The target is IntA, a prophage integrase from Thiothrix winogradskyi, and the sequence used here may cover just one of its domains. Its site is a lysine- and arginine-rich surface made of strands, the loops around them and parts of nearby helices.

Target sequence: MSLTDVQVRNVKPKDKDYKLSDGKGLFLLVKMNDSKLWRFNYHFQKKEKSLSVGAYSEVSLKMARQKRDEARRLLDEGKDPSLEKRLKKQLNARGRSQLS

Starting design, an 86-residue minibinder: DEPPEGELSPLEEAIAALDSVMEDFGREMRRRGLAARMREAAELREDVLGDLGPEPLLRLMREIATPREFRRFLRAFRRYKRVKAQ

The two are predicted to dock like this:
């Protein structure tokens, strides 16, 4: 069962951290301190891994799904989304700011 | 009927505990003028969660944390490693 914008907007903290699942590995972690963090859990080469997607409300449900879909596309290509994110960061740190 | 609301798995709990320690520490580092170093630490934590190696995070936390703060971080980090190895 996938989330709706209304469910995400109305989510409230509880006495324990908990999650709201959207399916296909995407969920919203709701922390006791009212932090709301999008996470994507996946498997790569039989290992369970986790990728941070961003904080709600800065990252909307629509944006979180887009980032999950990008990560799943990389998985379909046999690439690890976590490694690809790190490699992109390394290229930006050493490379050129040529892209406008 | 898979409810969208659910309990965290043991791994998710260990990650949340590590997050909480780093959030507490981040507030202290902001007061010390080290917010940029804590932003770097958050990015290095992401590498740890992606199984890309913990050594840069450990080095940075050792540099900027007091011994007591570093022990709290190590306790949470070792919990994560233990659960991850299961």
């Amino acid at each position: 069962m996938s989330l709706t914008d209304v469910q995400v907007r109305n989510v409230k903290p509880k006495d324990k951290d908990y999650k709201l699942s959207d399916g296909k590995g995407l969920f919203l972690l709701v922390k006791m301190n009212d932090s709301k963090l999008w996470r994507f859990n996946y498997h790569f080469q039989k290992k369970e891994k986790s990728l941070s997607v961003g904080a709600y409300s800065e990252v909307s449900l629509k944006m979180a799904r887009q980032k999950r879909d990008e990560a799943r596309r990389l998985l379909d290509e046999g690439k690890d989304p976590s490694l690809e994110k790190r490699l992109k960061k390394q290229l930006n740190a050493r490379g050129r700011s040529q892209l406008s | 009927d898979e409810p969208p609301e659910g309990e965290l798995s043991p791994l998710e709990e260990a990650i949340a505990a590590l997050d909480s320690v780093m959030e507490d520490f981040g507030r202290e580092m902001r007061r010390r003028g080290l917010a940029a170093r804590m932003r770097e630490a958050a990015e290095l934590r992401e590498d740890v969660l992606g199984d890309l190696g913990p050594e840069p995070l450990l080095r940075l936390m050792r540099e900027i944390a007091t011994p007591r703060e570093f022990r709290r971080f190590l306790r949470a980090f070792r919990r994560y490693k233990r659960v991850k190895a299961q």

All structures and binding outcomes here come from computation, and none has been measured. Each mutant carries one or more swaps in the binder and is made from and compared with the current lead, which at first is the starting design.

Leu8His changes a residue in the binder's opening loop that packs against target Asp17, Tyr18, Lys19 and Leu29. The swap is predicted to be very harmful. The mutant has no reliable pose, but a polar imidazole is probably a poor substitute for leucine against the largely nonpolar parts of these residues.

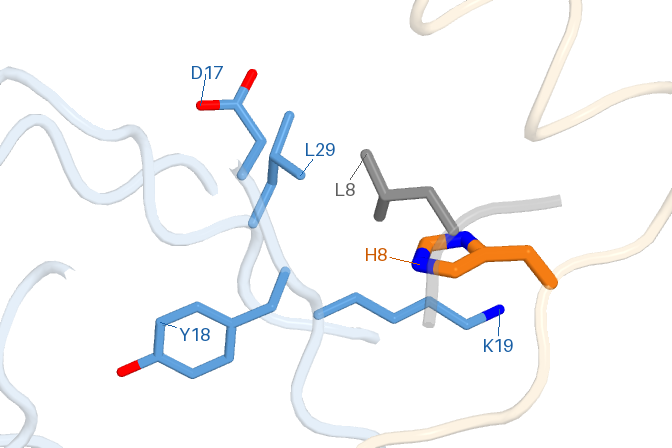
Leu8His beside target Asp17, Tyr18, Lys19 and Leu29, with the old side chain gray, the new one orange and target residues blue. Throughout, dashed lines are the polar contacts of just the one model drawn; some don't hold up in repeat predictions, and the text doesn't count them.

Ile15Val shortens a side chain in binder helix 1 that only grazes target Arg39 and Ser50. It is predicted to be harmless, and the lead stays. Valine still brushes Arg39, and elsewhere binder Pro4 picks up packing against target Leu3. The missing methyl group apparently contributes little.

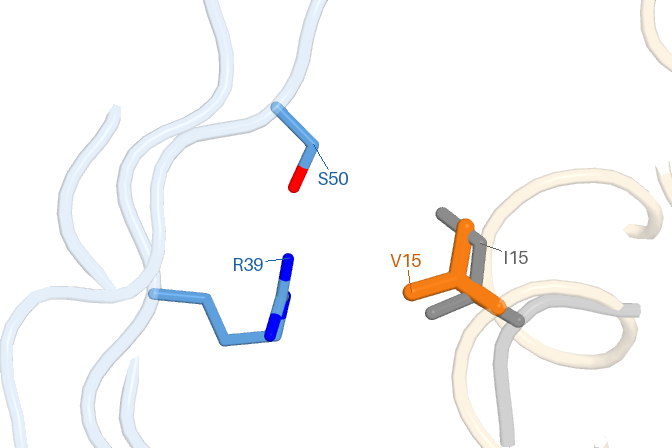
Ile15Val with target Arg39 and Ser50.

Glu7Tyr, Leu8Ile, Glu23Leu and Glu46Tyr come as a set. Binder Glu7 grazes target Lys19, Leu8 sits in the patch around target Tyr18, and Glu23 lightly touches target Lys31, Asn33 and Ser35. Binder Glu46 packs against target Ser52 and hydrogen-bonds to its side chain and backbone. This mutant is a far poorer predicted binder, with no dependable pose. Stripping acids from a face that meets a basic surface may be costly, as may reshaping Leu8, but the effects cannot be separated.

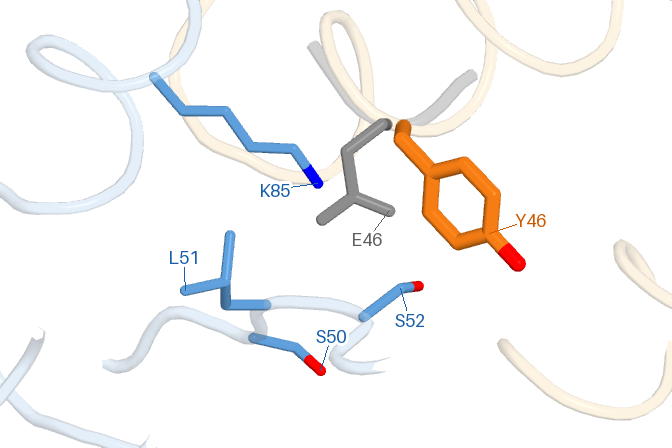
Glu46Tyr, laid onto the earlier design's pose, with target Ser50, Leu51, Ser52 and Lys85.

In binder helix 4, Lys84Tyr replaces a lysine that just reaches target Glu48. Predicted binding is about the same, so the swap is not kept. The tyrosine skims target Lys47, Glu48 and Lys49, seemingly trading one marginal contact for another.

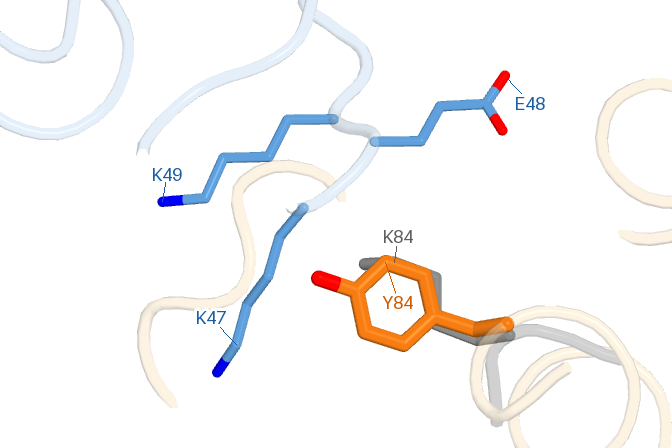
Lys84Tyr with target Lys47, Glu48 and Lys49.

Another mutant combines Glu5Arg, Glu23Arg, Leu52Lys and Lys84Arg. Binder Glu5 forms a salt bridge with target Lys14 and packs against Tyr18 and Leu20, while binder Leu52 rests on target Ser82, Leu83 and Arg86. Binder Glu23 and Lys84 make only their glancing contacts. Together the swaps are predicted to be very harmful, and the complex cannot be modelled with confidence. Added positive charge near target Lys14, Lys31 and Arg86 plausibly causes repulsion, though no individual swap can be blamed.

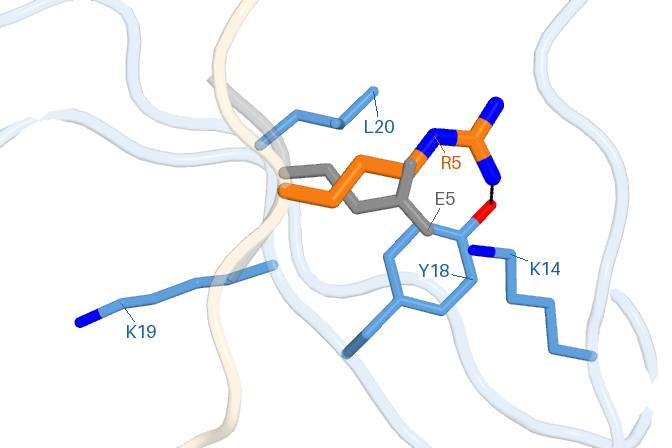
Glu5Arg with target Lys14, Tyr18, Lys19 and Leu20.

Ile15Arg, Ala16Met, Glu43Gln and Arg45Tyr span binder helices 1 and 2. Ile15 grazes target Arg39 and Ser50, and Ala16 makes a backbone hydrogen bond to target Lys31. Binder Glu43 pairs with target Lys89, and binder Arg45 lies near the like charge of target Arg39. The result is a poorer predicted binder whose placement is uncertain. Any relief from removing Arg45 may be outweighed by a new arginine near the same target residue, or by the loss of the acid at position 43.

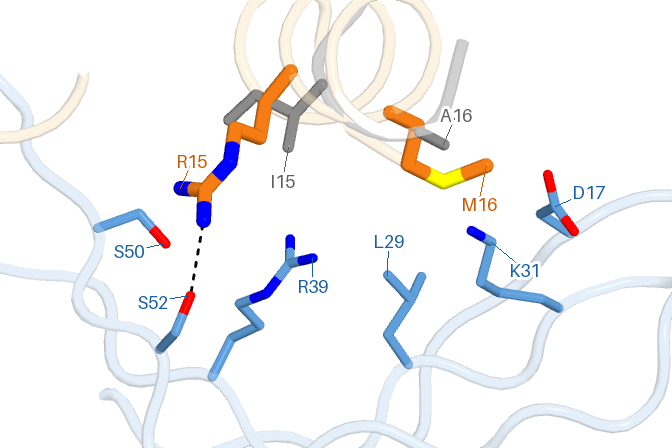
Ala16Met and Ile15Arg with target Asp17, Leu29, Lys31, Arg39, Ser50 and Ser52.

Glu7Gln removes the charge from a binder loop residue in light contact with target Lys19. The swap is predicted to be harmless and is left aside. Glutamine makes the same faint contact, which suggests that the glutamate's charge does little where it sits.

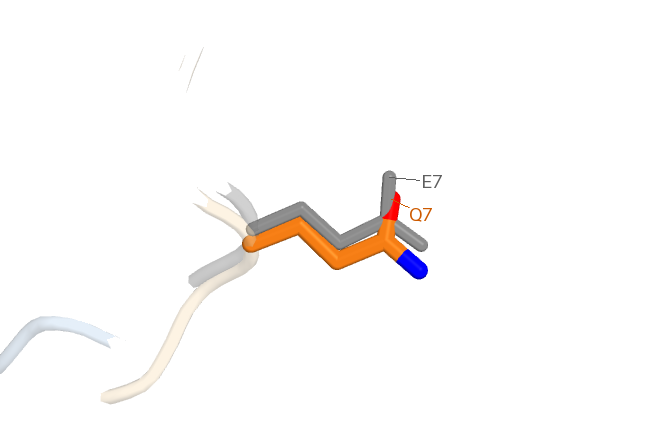
Glu7Gln, with no target residue near enough to be drawn.

Glu5Gln, Glu7Asp, Glu46Arg and Leu52Ile are made together. The old binder residues supply, in that order, the salt bridge to target Lys14, a light touch on Lys19, the hydrogen bonds to Ser52 and the packing around Leu83. The mutant is a much poorer predicted binder and has no trustworthy pose. Neutralizing position 5 and reversing the charge at 46 are reasonable suspects on so basic a surface, but the group gives no verdict on any one member.

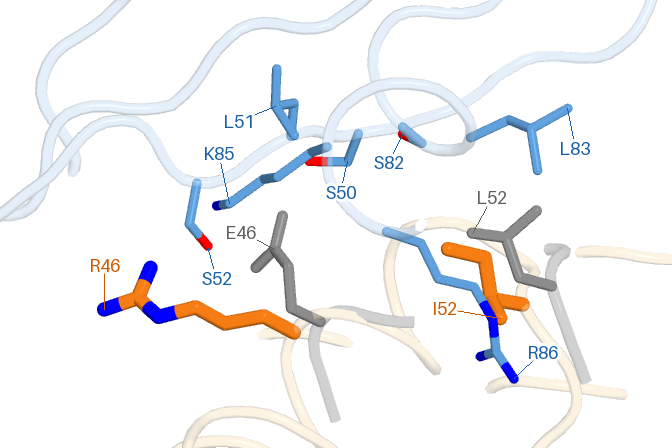
Glu46Arg and Leu52Ile, laid onto the earlier design's pose, with target Ser50, Leu51, Ser52, Ser82, Leu83, Lys85 and Arg86.

Leu49Tyr enlarges a residue in binder helix 2 that barely reaches target Lys49, Ser50 and Ser52. It is predicted to be helpful, and this mutant becomes the current lead. The tyrosine packs against target Ser50, and their backbones now share a hydrogen bond. Binder Glu46 also gains a salt bridge with target Arg39 while giving up its hydrogen bond to the Ser52 side chain. The larger ring probably seats the helix more snugly against the target strand.

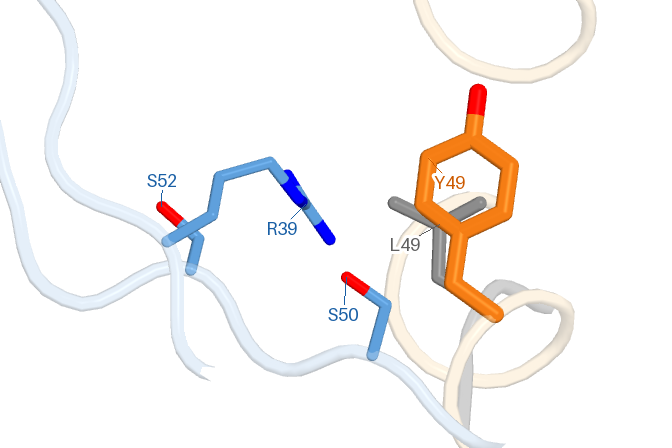
Leu49Tyr with target Arg39, Ser50 and Ser52.

Leu74Met alters a residue in binder helix 4 with no lasting target contact. Predicted binding hardly moves, and the lead stands. Methionine also stays clear of the target, as one might expect of a similar hydrophobic residue. Binder Pro4 again packs against target Leu3, without evident benefit.

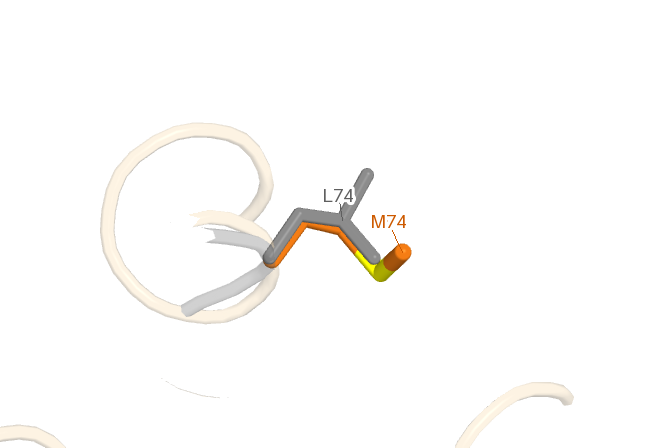
Leu74Met, with no target residue close enough to show.

Glu7Asp is now made alone, on a lead in which binder Glu7 brushes target Lys16 and Lys19. This mutant is a better predicted binder and takes over as the current lead. Aspartate forms a salt bridge with target Lys16, and binder Pro4 packs against target Leu3. Since that packing also appears in harmless mutants, the salt bridge is the likelier cause, with the shorter side chain seeming to place its charge better than glutamate does. A useful swap can thus be hidden in a poor combination, as this one may have been earlier.

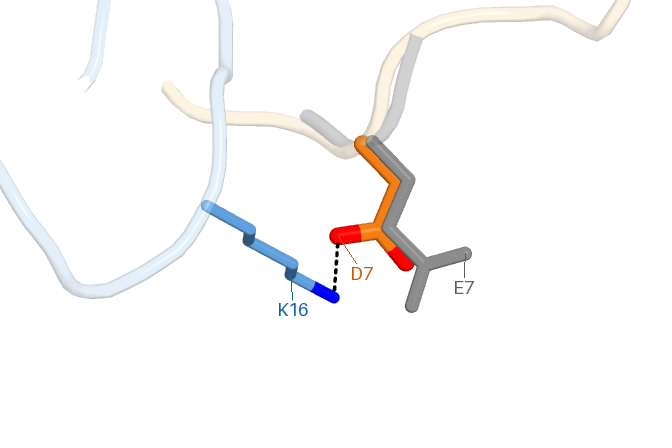
Glu7Asp with target Lys16.

Phe25Leu trims a residue in binder helix 1 that has no steady contact with the target. It is predicted to be harmless and is not carried forward. Leucine makes no contact either, and presumably fills the phenylalanine's place in the binder well enough.

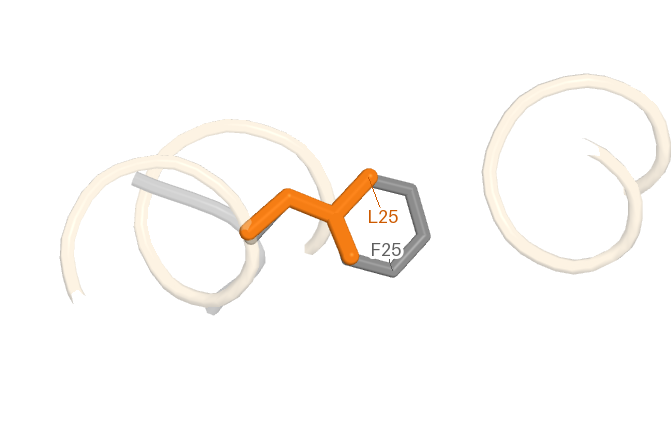
Phe25Leu, with no target residue within drawing range.

Lys84Gly removes a binder side chain that, in the current lead, packs against target Glu48 and hydrogen-bonds to its backbone. This swap is predicted to be harmful. Glycine holds no contact with the target, whereas the tyrosine tolerated earlier could still reach it. The lost reach may explain the cost, and glycine may also loosen the end of the helix.

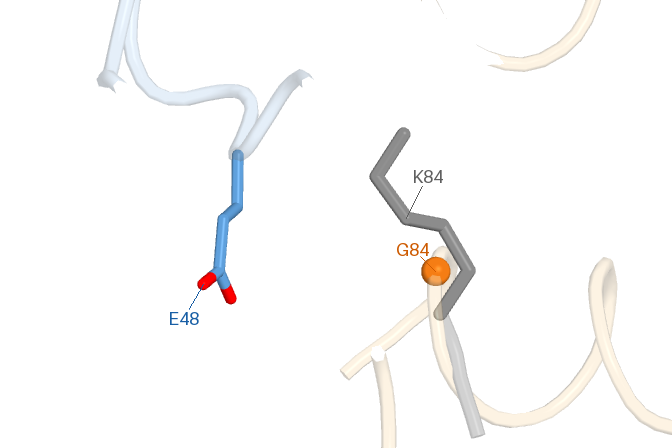
Lys84Gly with target Glu48.

Leu11Val, Asp51Gly, Pro54Asp and Leu60Ala arrive in one mutant. Binder Leu11 packs against target Glu48, and binder Asp51 pairs with target Lys47 and packs against Lys49. Pro54 and Leu60, in binder helix 3, have no regular target contact. The combination is predicted to be helpful, and all four swaps pass into the current lead. Val11 loses its target contact, Gly51 only grazes target Lys49, and Asp54 and Ala60 stay off the interface, so the contacts do not explain the gain. A more relaxed binder loop is one possibility, but no swap can be credited alone.

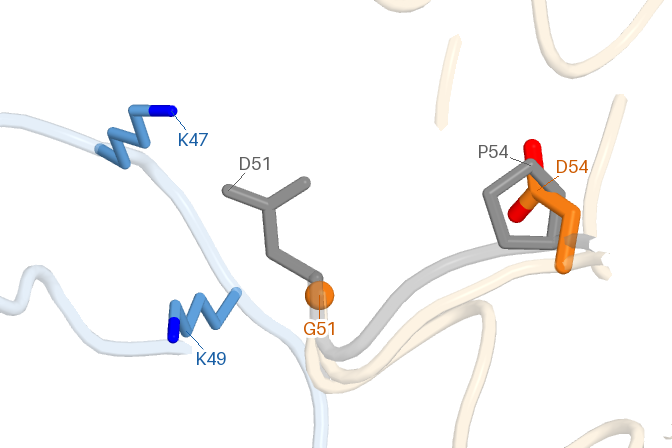
Asp51Gly and Pro54Asp with target Lys47 and Lys49.

Asp7Glu, Asp19Glu, Ser20Trp and Leu52Met form another set. In the lead, binder Asp7 pairs with target Lys16, Asp19 grazes target Lys31 and Arg39, Ser20 hydrogen-bonds to target Lys31, and Leu52 packs against target Ser82, Leu83 and Arg86. The mutant is a far poorer predicted binder. Glu7 loses the salt bridge, Trp20 makes no stable contact, and Met52 keeps only the packing on target Leu83. Binder Glu43 also stops packing against target Lys89, and Glu46 loses its bond to the target Ser52 backbone. Binder Glu19 gains a salt bridge with target Arg39 and Tyr49 packs against that arginine, but these gains apparently cannot offset losses spread across the interface.

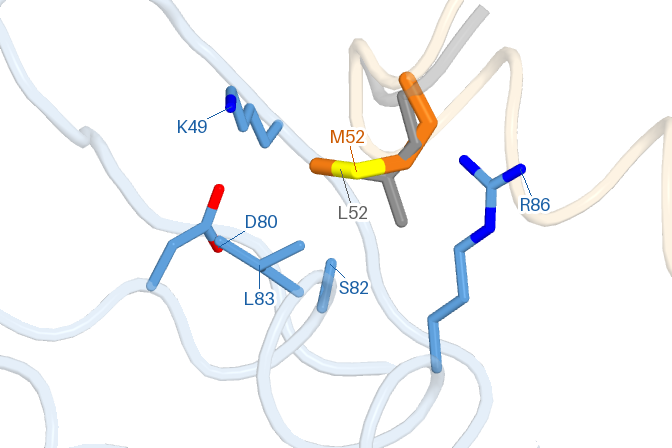
Leu52Met with target Lys49, Asp80, Ser82, Leu83 and Arg86.

Asp47Glu lengthens an acid in binder helix 2 that forms a salt bridge with target Arg86. The swap is predicted to be harmless, leaving the lead in place. Glutamate keeps the bridge and packs against the arginine, and the binder Leu52 backbone gains a hydrogen bond to it, while binder Glu43 loses its packing on target Lys89. These changes seem to balance, and either acid appears to serve.

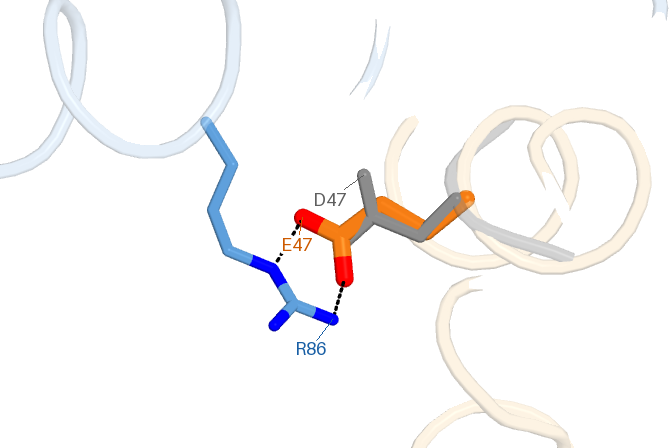
Asp47Glu with target Arg86.

Asp1Thr changes the binder's N-terminal residue, which lightly touches target Met1. Predicted binding is essentially unchanged, and the swap is not adopted. Threonine has no persistent contact, so the original touch probably matters little.

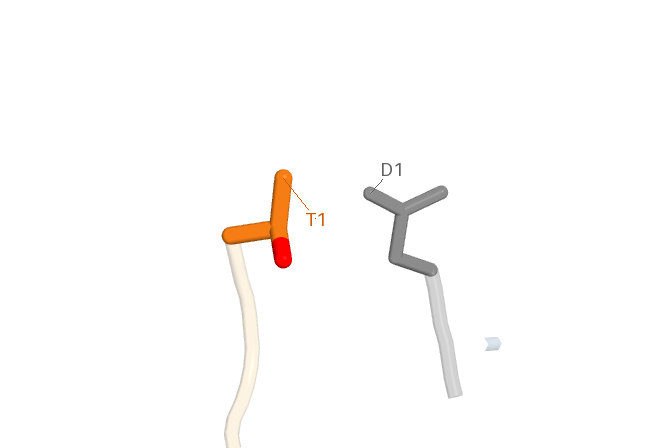
Asp1Thr, with the old binder laid onto the new pose and no target residue near enough to be drawn.

The best design overall carries Glu7Asp, Leu11Val, Leu49Tyr, Asp51Gly, Pro54Asp and Leu60Ala. It is a far better predicted binder than the starting design, and its interface is modelled with confidence.

Final design: DEPPEGDLSPVEEAIAALDSVMEDFGREMRRRGLAARMREAAELREDVYGGLGDEPLLRAMREIATPREFRRFLRAFRRYKRVKAQ

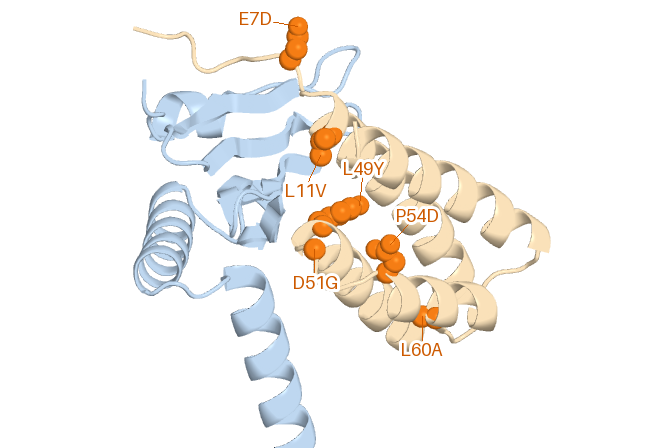
The whole final complex, with the target pale blue, the binder pale orange and side chains that differ from the start as orange spheres.

Against this target, the predictions favor a binder that meets the basic surface with well-placed acids. Binder Glu5 pairs with target Lys14, Asp7 with Lys16, Glu12 with Lys19, Glu23 with Lys31, Glu43 with Lys89, Glu46 with Arg39 and Asp47 with Arg86. Length appears to matter at position 7, where aspartate is preferred, while position 47 accepts either acid. Not every salt bridge is needed, since the design improves in a mutant that drops the one to target Lys47.

The favored design also holds the target's strands through backbone hydrogen bonds, from binder Pro4 to target Ser21, Gly6 to Lys19 and Tyr49 to Ser50. It keeps leucine at binder position 8 for the patch around target Tyr18 and Leu29, and tyrosine rather than leucine at 49. It also retains Leu52 against target Leu83, Ser20 bonded to target Lys31, and a side chain at 84 long enough to reach target Glu48. The predictions argue against histidine at 8 and glycine at 84. With less certainty, because those swaps come only in groups, they also argue against removing interface acids, adding positive charge opposite the target's lysines and arginines, or replacing Leu52.